Mutating a nanobody against ornithine acetyltransferase

The target was the bacterial bifunctional ornithine acetyltransferase/N-acetylglutamate synthase.

Target sequence, possibly a single domain: GATKLISVNVSGAKSISDARKIGKTIVSSNLVKSAIFGEDANFGRIITAIGYSGCEIDPKCTYVQLNQIPVVDKGMAVLFDEQAMSNTLTHEHVTIDVQLGLGNAAATAYGCDLSYDYVRINGSYRT

Starting nanobody, numbered sequentially along the chain: QVQLQESGGGLVQAGGSLRLSCAASGHTLSGYNMGWFRQAPGKEREFVGAILAALGITSYADSVKDRFTISRDNAKNTVYLEMNNLKPEDTAVYYCAAGDLDHSRLSRPERYKYWGQGTQVTVSS

A model of the two together, with the target as the first chain:
């Protein structure tokens, strides 16, 4: 399938370094990439990436949206329309918004739903 | 293989409280989403709530929200369901389960690979 662009907007971090690290961890997660590629609204993989970033996180202050649809609010998963979410995941651009509630720093990270190794192998076969 | 055992069930009067425990052996629970389900006689298994492996994010069925709390103690490899203000309609066998990370599917029993054997909770009026 077509490569999807993944944009991660992190706000409310204690520092720009934390915002960048969280964003990079999400876009680099193979589990997040594979969920996006499969058009699977697996926000738990996003939460896992945030938790493994090594940055200070307060779950009770954390808000997460996937394609502008809330999935976590103040540390609790929220109910969303699964069909509407799946429909948004068919688009070529997927947006993840993370608000940490810890400060005023923000950063944006970009990635795609395919691994670097997959893209490299595919390019080699097409030269 | 993860083995799960629930405990703490019993008989309680309406308005009372009870805490269920789900202890794991064989593997640590720290990498699993943990769910609680219940089944009353003659009814389908019903989602109660879940706690995600990462960050302790929780989700609850509307029928128990604000009355039930899920927590975990990684040192004891145990997940808890604290039930307050119990009602007769909470009477059921309660099961804990361990499985994959997917909010949209936390309420679906097929997403959980390992299940406990259940503990009976009976709420008298």

All structures and binding effects below were computed, and none was tested by experiment.

1. L55→P and L101→Q were made together in the starting nanobody, the first reference, and predicted binding was much weaker. In CDR2, L55 had rested on a largely nonpolar patch formed by target I47, I50, G51, I57 and P59, while L101 in CDR3 had only grazed target T48. The mutant could not be placed reliably on the target. Proline shortens the side chain and constrains the backbone, making it the likelier cause, although the two mutations were not separated. Neither was kept.

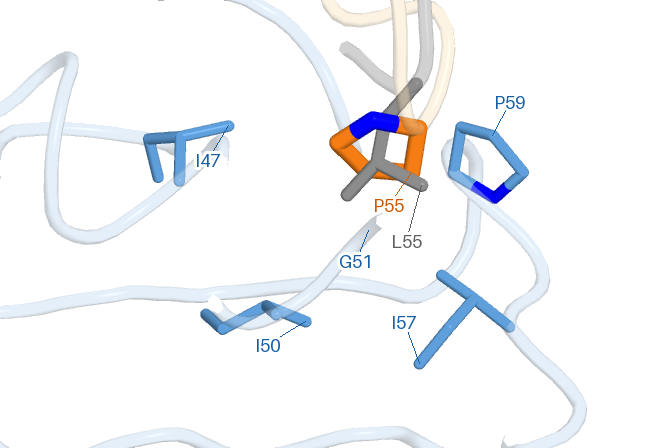
Binder L55→P beside target I47, I50, G51, I57 and P59, with the old side chain gray, the new one orange and target residues blue. The close-ups each come from a single predicted structure, whose polar contacts are dashed; the text counts only contacts that most of the models share.

2. With T58→L in CDR2, computed binding went up. T58 had formed backbone-to-backbone hydrogen bonds with target G75 and A77. Leucine preserved these and added side-chain packing against target M76. A longer, nonpolar side chain suits methionine, which probably accounted for the gain. This design became the reference.

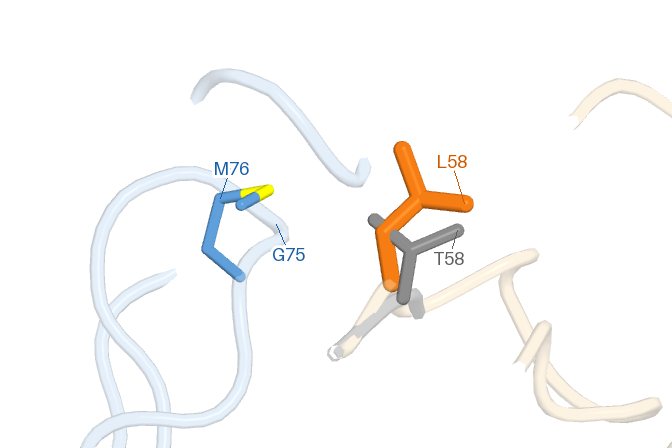
Binder T58→L with target G75 and M76.

3. The pair A54→V and H103→D was predicted to stabilize the complex. A54 had touched target I47 and T48, and the larger valine extended along the same helix to target G51 and Y52. H103 had brushed target N42 and G44, whereas D103 brushed only N42. Nearby, binder S104 gained a hydrogen bond to the backbone of target G44, and binder L55 lost contact with target I47. Fuller coverage of the helix and a repositioned CDR3 were both plausible contributors. Both mutations were carried forward.

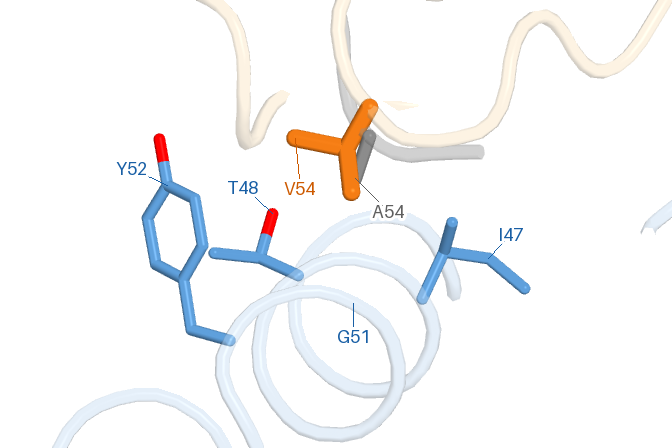
Binder A54→V with target I47, T48, G51 and Y52.

4. Combining I57→N with R108→S had a strongly negative predicted effect. Binder I57 had lain against target V72, G75, M76 and A77, and binder R108 had formed a salt bridge with target E82. No dependable bound arrangement emerged for this design. Putting a polar amide on a nonpolar surface and removing a charge pair could each have been costly, and their shares remained unknown. The reference was unchanged.

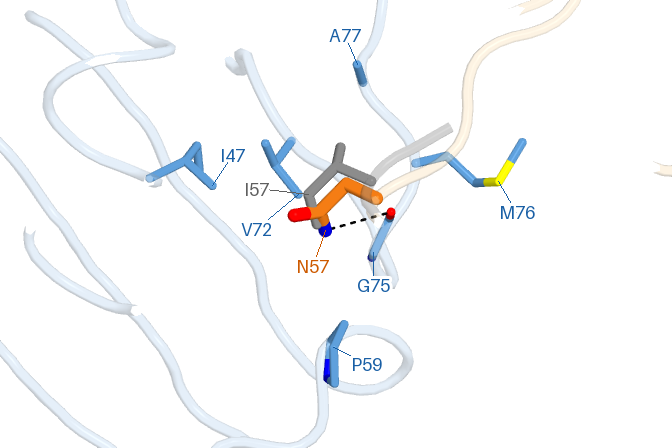
Binder I57→N with target I47, P59, V72, G75, M76 and A77.

5. P109→A was predicted to be tolerated, with essentially no change in binding. Neither residue made lasting contact with the target, and CDR3 apparently did not depend on the rigidity of proline here. With nothing gained, the reference retained P109.

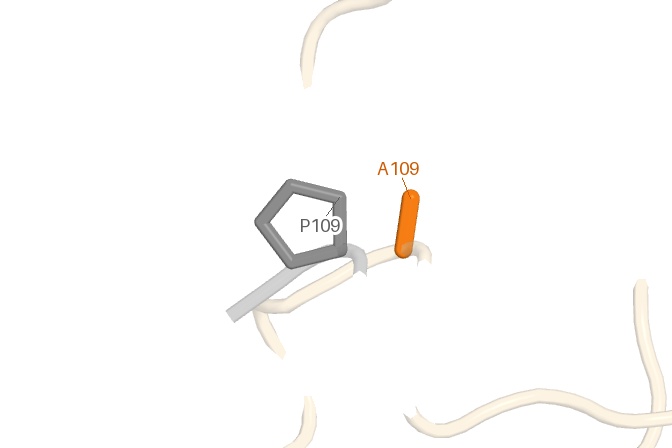
Binder P109→A, with no target residue near enough to be drawn.

6. Computed binding went down for the design carrying G56→S and I57→V. Position 56 only skimmed target G75, as either glycine or serine. Valine at binder position 57 still met target V72, M76 and A77 but no longer reached G75. The shorter side chain may have filled this site less well, though replacing a flexible glycine could also have strained the loop. Both mutations were dropped.

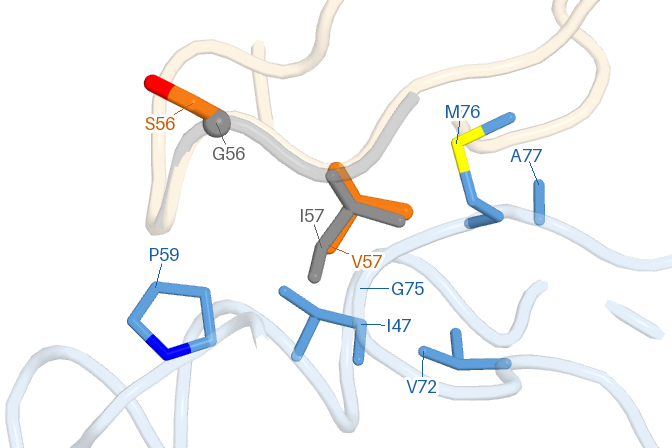
Binder I57→V and G56→S with target I47, P59, V72, G75, M76 and A77.

7. L58→G was predicted to be damaging. The backbone hydrogen bond with target A77 survived, but the one with target G75 disappeared, as did packing against target M76. Binder I57 picked up a contact with target I47, evidently too little to compensate. Glycine probably both removed useful nonpolar surface and loosened the backbone pairing, and L58 stayed.

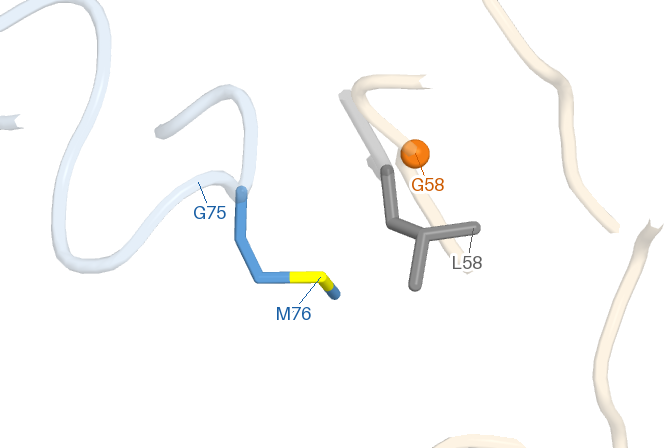
Binder L58→G with target G75 and M76.

8. L52→F and D102→W together gave stronger predicted binding. Binder L52 had scarcely reached target I47, whereas F52 settled against target F43, pairing two aromatic side chains. D102 had contacted target R45 and made a backbone hydrogen bond to target N42; W102 kept only the R45 contact, a partner that suits an aromatic ring. Binder S104 lost its hydrogen bond to target G44 and gained packing on target N42, and binder R105 gained a salt bridge with target E82. The improvement could not be assigned to either mutation alone, and both entered the reference.

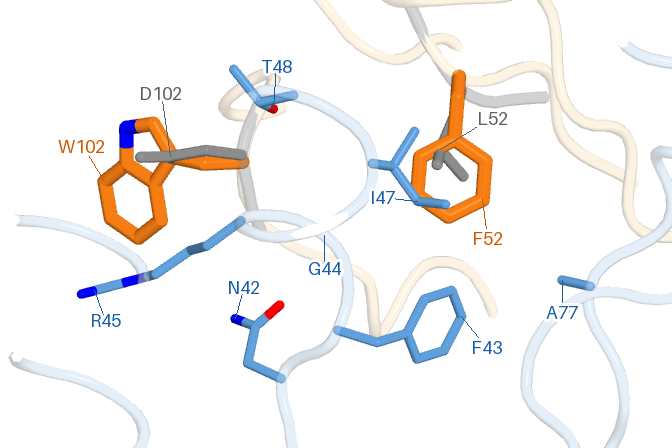
Binder D102→W and L52→F with target N42, F43, G44, R45, I47, T48 and A77.

9. The predicted effect of W102→F was neutral. Phenylalanine kept the contact with target R45, added target L31 and T48, and restored the backbone hydrogen bond to target N42. The extra contacts brought no clear benefit, suggesting that either aromatic residue served about equally well. W102 was retained.

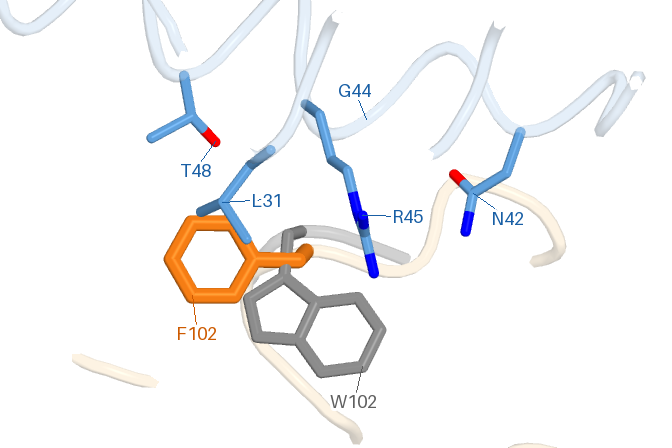
Binder W102→F with target L31, N42, G44, R45 and T48.

10. L58→Y with R111→D was predicted to destabilize the complex severely. Tyrosine preserved the backbone bonds with target G75 and A77 and the packing on target M76, and position 111 had no persistent target contact before or after, so the local contacts did not explain the loss. Farther away, binder S104 lost its backbone hydrogen bond and packing with target N42, and binder V54 lost target I47. In exchange, binder F52 reached target G44 and I47, and binder S59 bonded to the backbone of target A77. Either the bulkier ring or the charge reversal might have shifted the loops. The design was set aside.

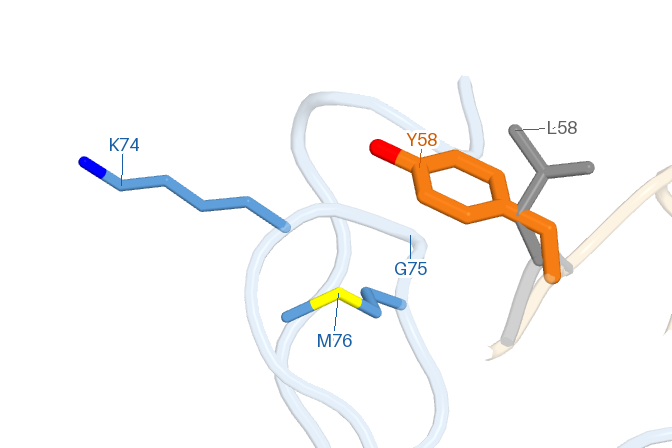
Binder L58→Y with target K74, G75 and M76.

11. After D103→S, computed binding went down sharply. In the current reference, D103 formed a hydrogen bond with target N42, but serine held no stable contact. The losses spread along CDR3: L101 left target T48, W102 left target R45, and S104 lost its backbone bond to target N42. This single mutation suggested that aspartate helped hold the whole segment in position, and D103 was kept.

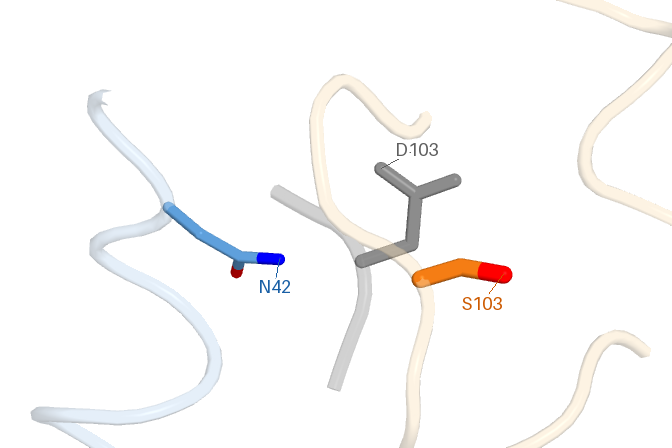
Binder D103→S with target N42.

12. A design with L101→Y and S104→P showed weaker predicted binding. Tyrosine contacted target T48 just as leucine had. S104 had hydrogen-bonded to target N42 through both backbone and side chain, and also to the backbone of target F43. Proline still lay against both residues but made none of these bonds, while binder F52 gained target I47. Proline lacks both a hydroxyl and a backbone NH, a likely reason for the decline, though a cost from Y101 could not be excluded. Neither mutation was adopted.

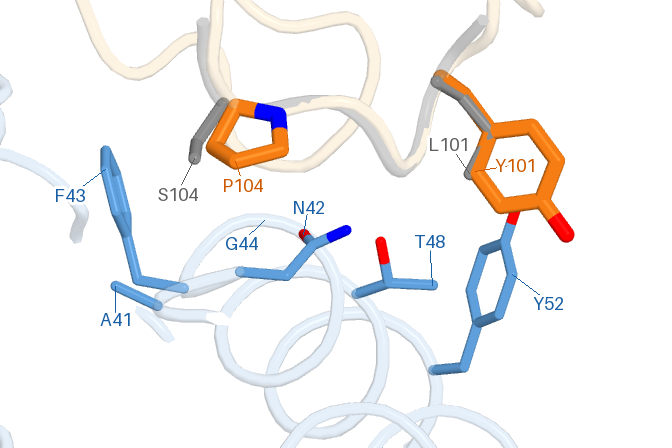
Binder S104→P and L101→Y with target A41, N42, F43, G44, T48 and Y52.

13. L58→A plus D103→G was predicted to be highly damaging. Alanine maintained the backbone bonds with target G75 and A77 but fell short of target M76. Glycine gave up the hydrogen bond to target N42, leaving only glancing contact with N42 and G44. Binder W102 lost target R45 and binder S104 lost its backbone bond to target N42; new contacts from W102 to target N42 and from F52 to target I47 did not make up the difference. The pattern echoed designs 7 and 11, so both mutations may have contributed. The reference stood.

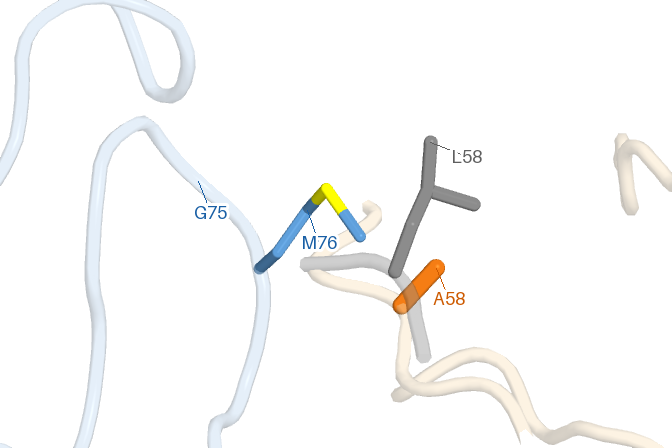
Binder L58→A with target G75 and M76.

14. S104→T made predicted binding much weaker. Threonine still hydrogen-bonded to target N42 and lay against target N42 and G44, but it lost the backbone bond to N42 and both the packing and the hydrogen bond with target F43. Binder F52 again gained target I47. Keeping a hydroxyl was not enough, perhaps because the added methyl group prevented a close fit at the start of the target helix. S104 remained.

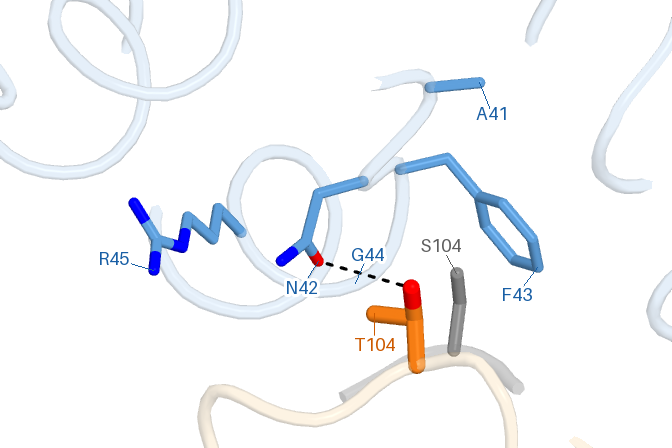
Binder S104→T with target A41, N42, F43, G44 and R45.

15. For L58→R, the predicted effect was negative. Backbone pairing with target G75 and A77 was intact, but packing against target M76 was gone. Arginine was long enough in principle, yet its charged end probably suited this surface poorly. Like threonine and glycine, it lacked the methionine contact and fared worse than leucine, which was kept.

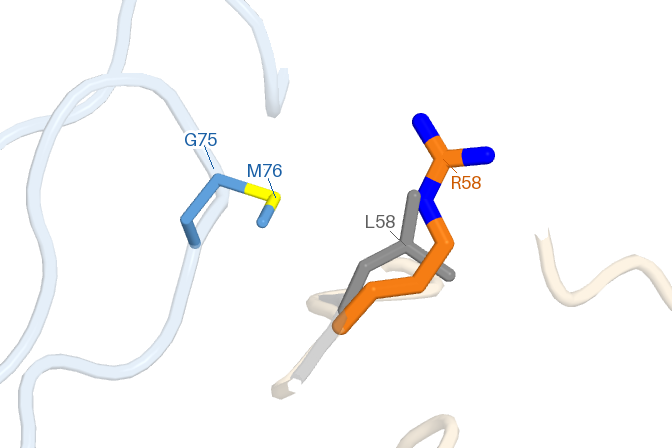
Binder L58→R with target G75 and M76.

16. S107→R was predicted to be advantageous. Serine had made no sustained contact, whereas arginine reached target L79 and rested against it. No salt bridge appeared for R107, so the gain probably came from the reach and hydrocarbon portion of its side chain. The mutation was accepted.

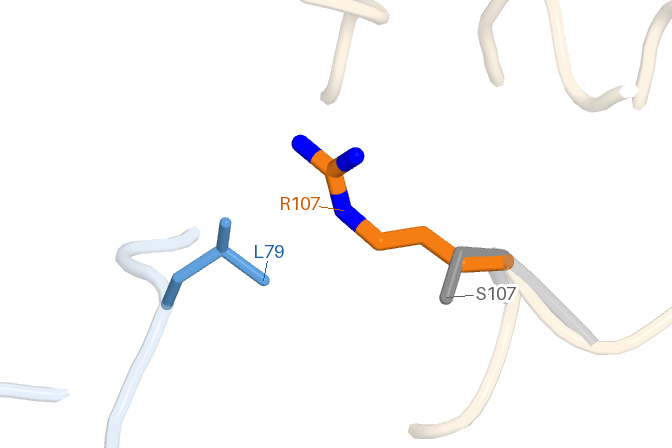
Binder S107→R with target L79.

Design 16 was the best overall, carrying L52→F, A54→V, T58→L, D102→W, H103→D and S107→R. Its predicted binding was much stronger than that of the starting nanobody, and its interface was modeled with confidence.

Final sequence: QVQLQESGGGLVQAGGSLRLSCAASGHTLSGYNMGWFRQAPGKEREFVGAIFAVLGILSYADSVKDRFTISRDNAKNTVYLEMNNLKPEDTAVYYCAAGDLWDSRLRRPERYKYWGQGTQVTVSS

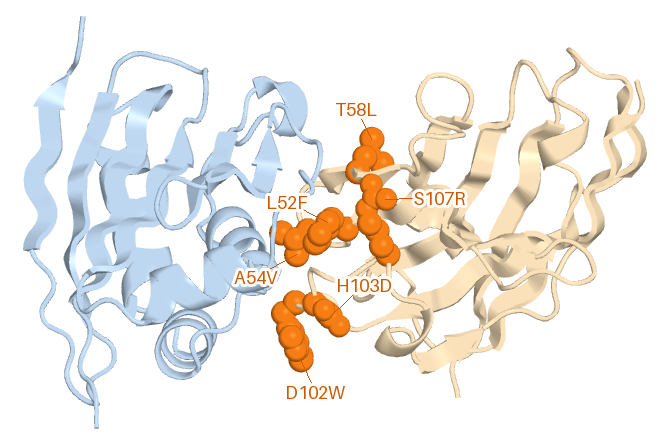
The whole final complex, with the target pale blue, the binder pale orange and side chains that differ from the start shown as orange spheres.

Against this target, the predictions favored a nonpolar CDR2. F52 met target F43, while V54 and L55 covered the helical surface around target I47 and G51. Binder I57 lay against target V72 and the G75 to A77 loop, and L58 combined backbone pairing with packing on target M76, which framework Y60 also touched. In CDR3, they favored a precise polar fit around target N42, with aspartate at 103 and serine at 104. Around that pair sat L101 on target T48, tryptophan or phenylalanine at 102 on target R45, and the long R107 on target L79. Binder R105 paired with target D40 and E82, and R108 with target E82.

The clearest things to avoid were serine at 103, threonine at 104, and glycine or arginine at 58. Paired mutations also argued, less directly, against proline at 55 or 104, a smaller or polar residue at 57, and loss of the charge at 108. The combination of Y58 and D111 was strongly disfavored as well, even though the direct contacts at those positions were unchanged.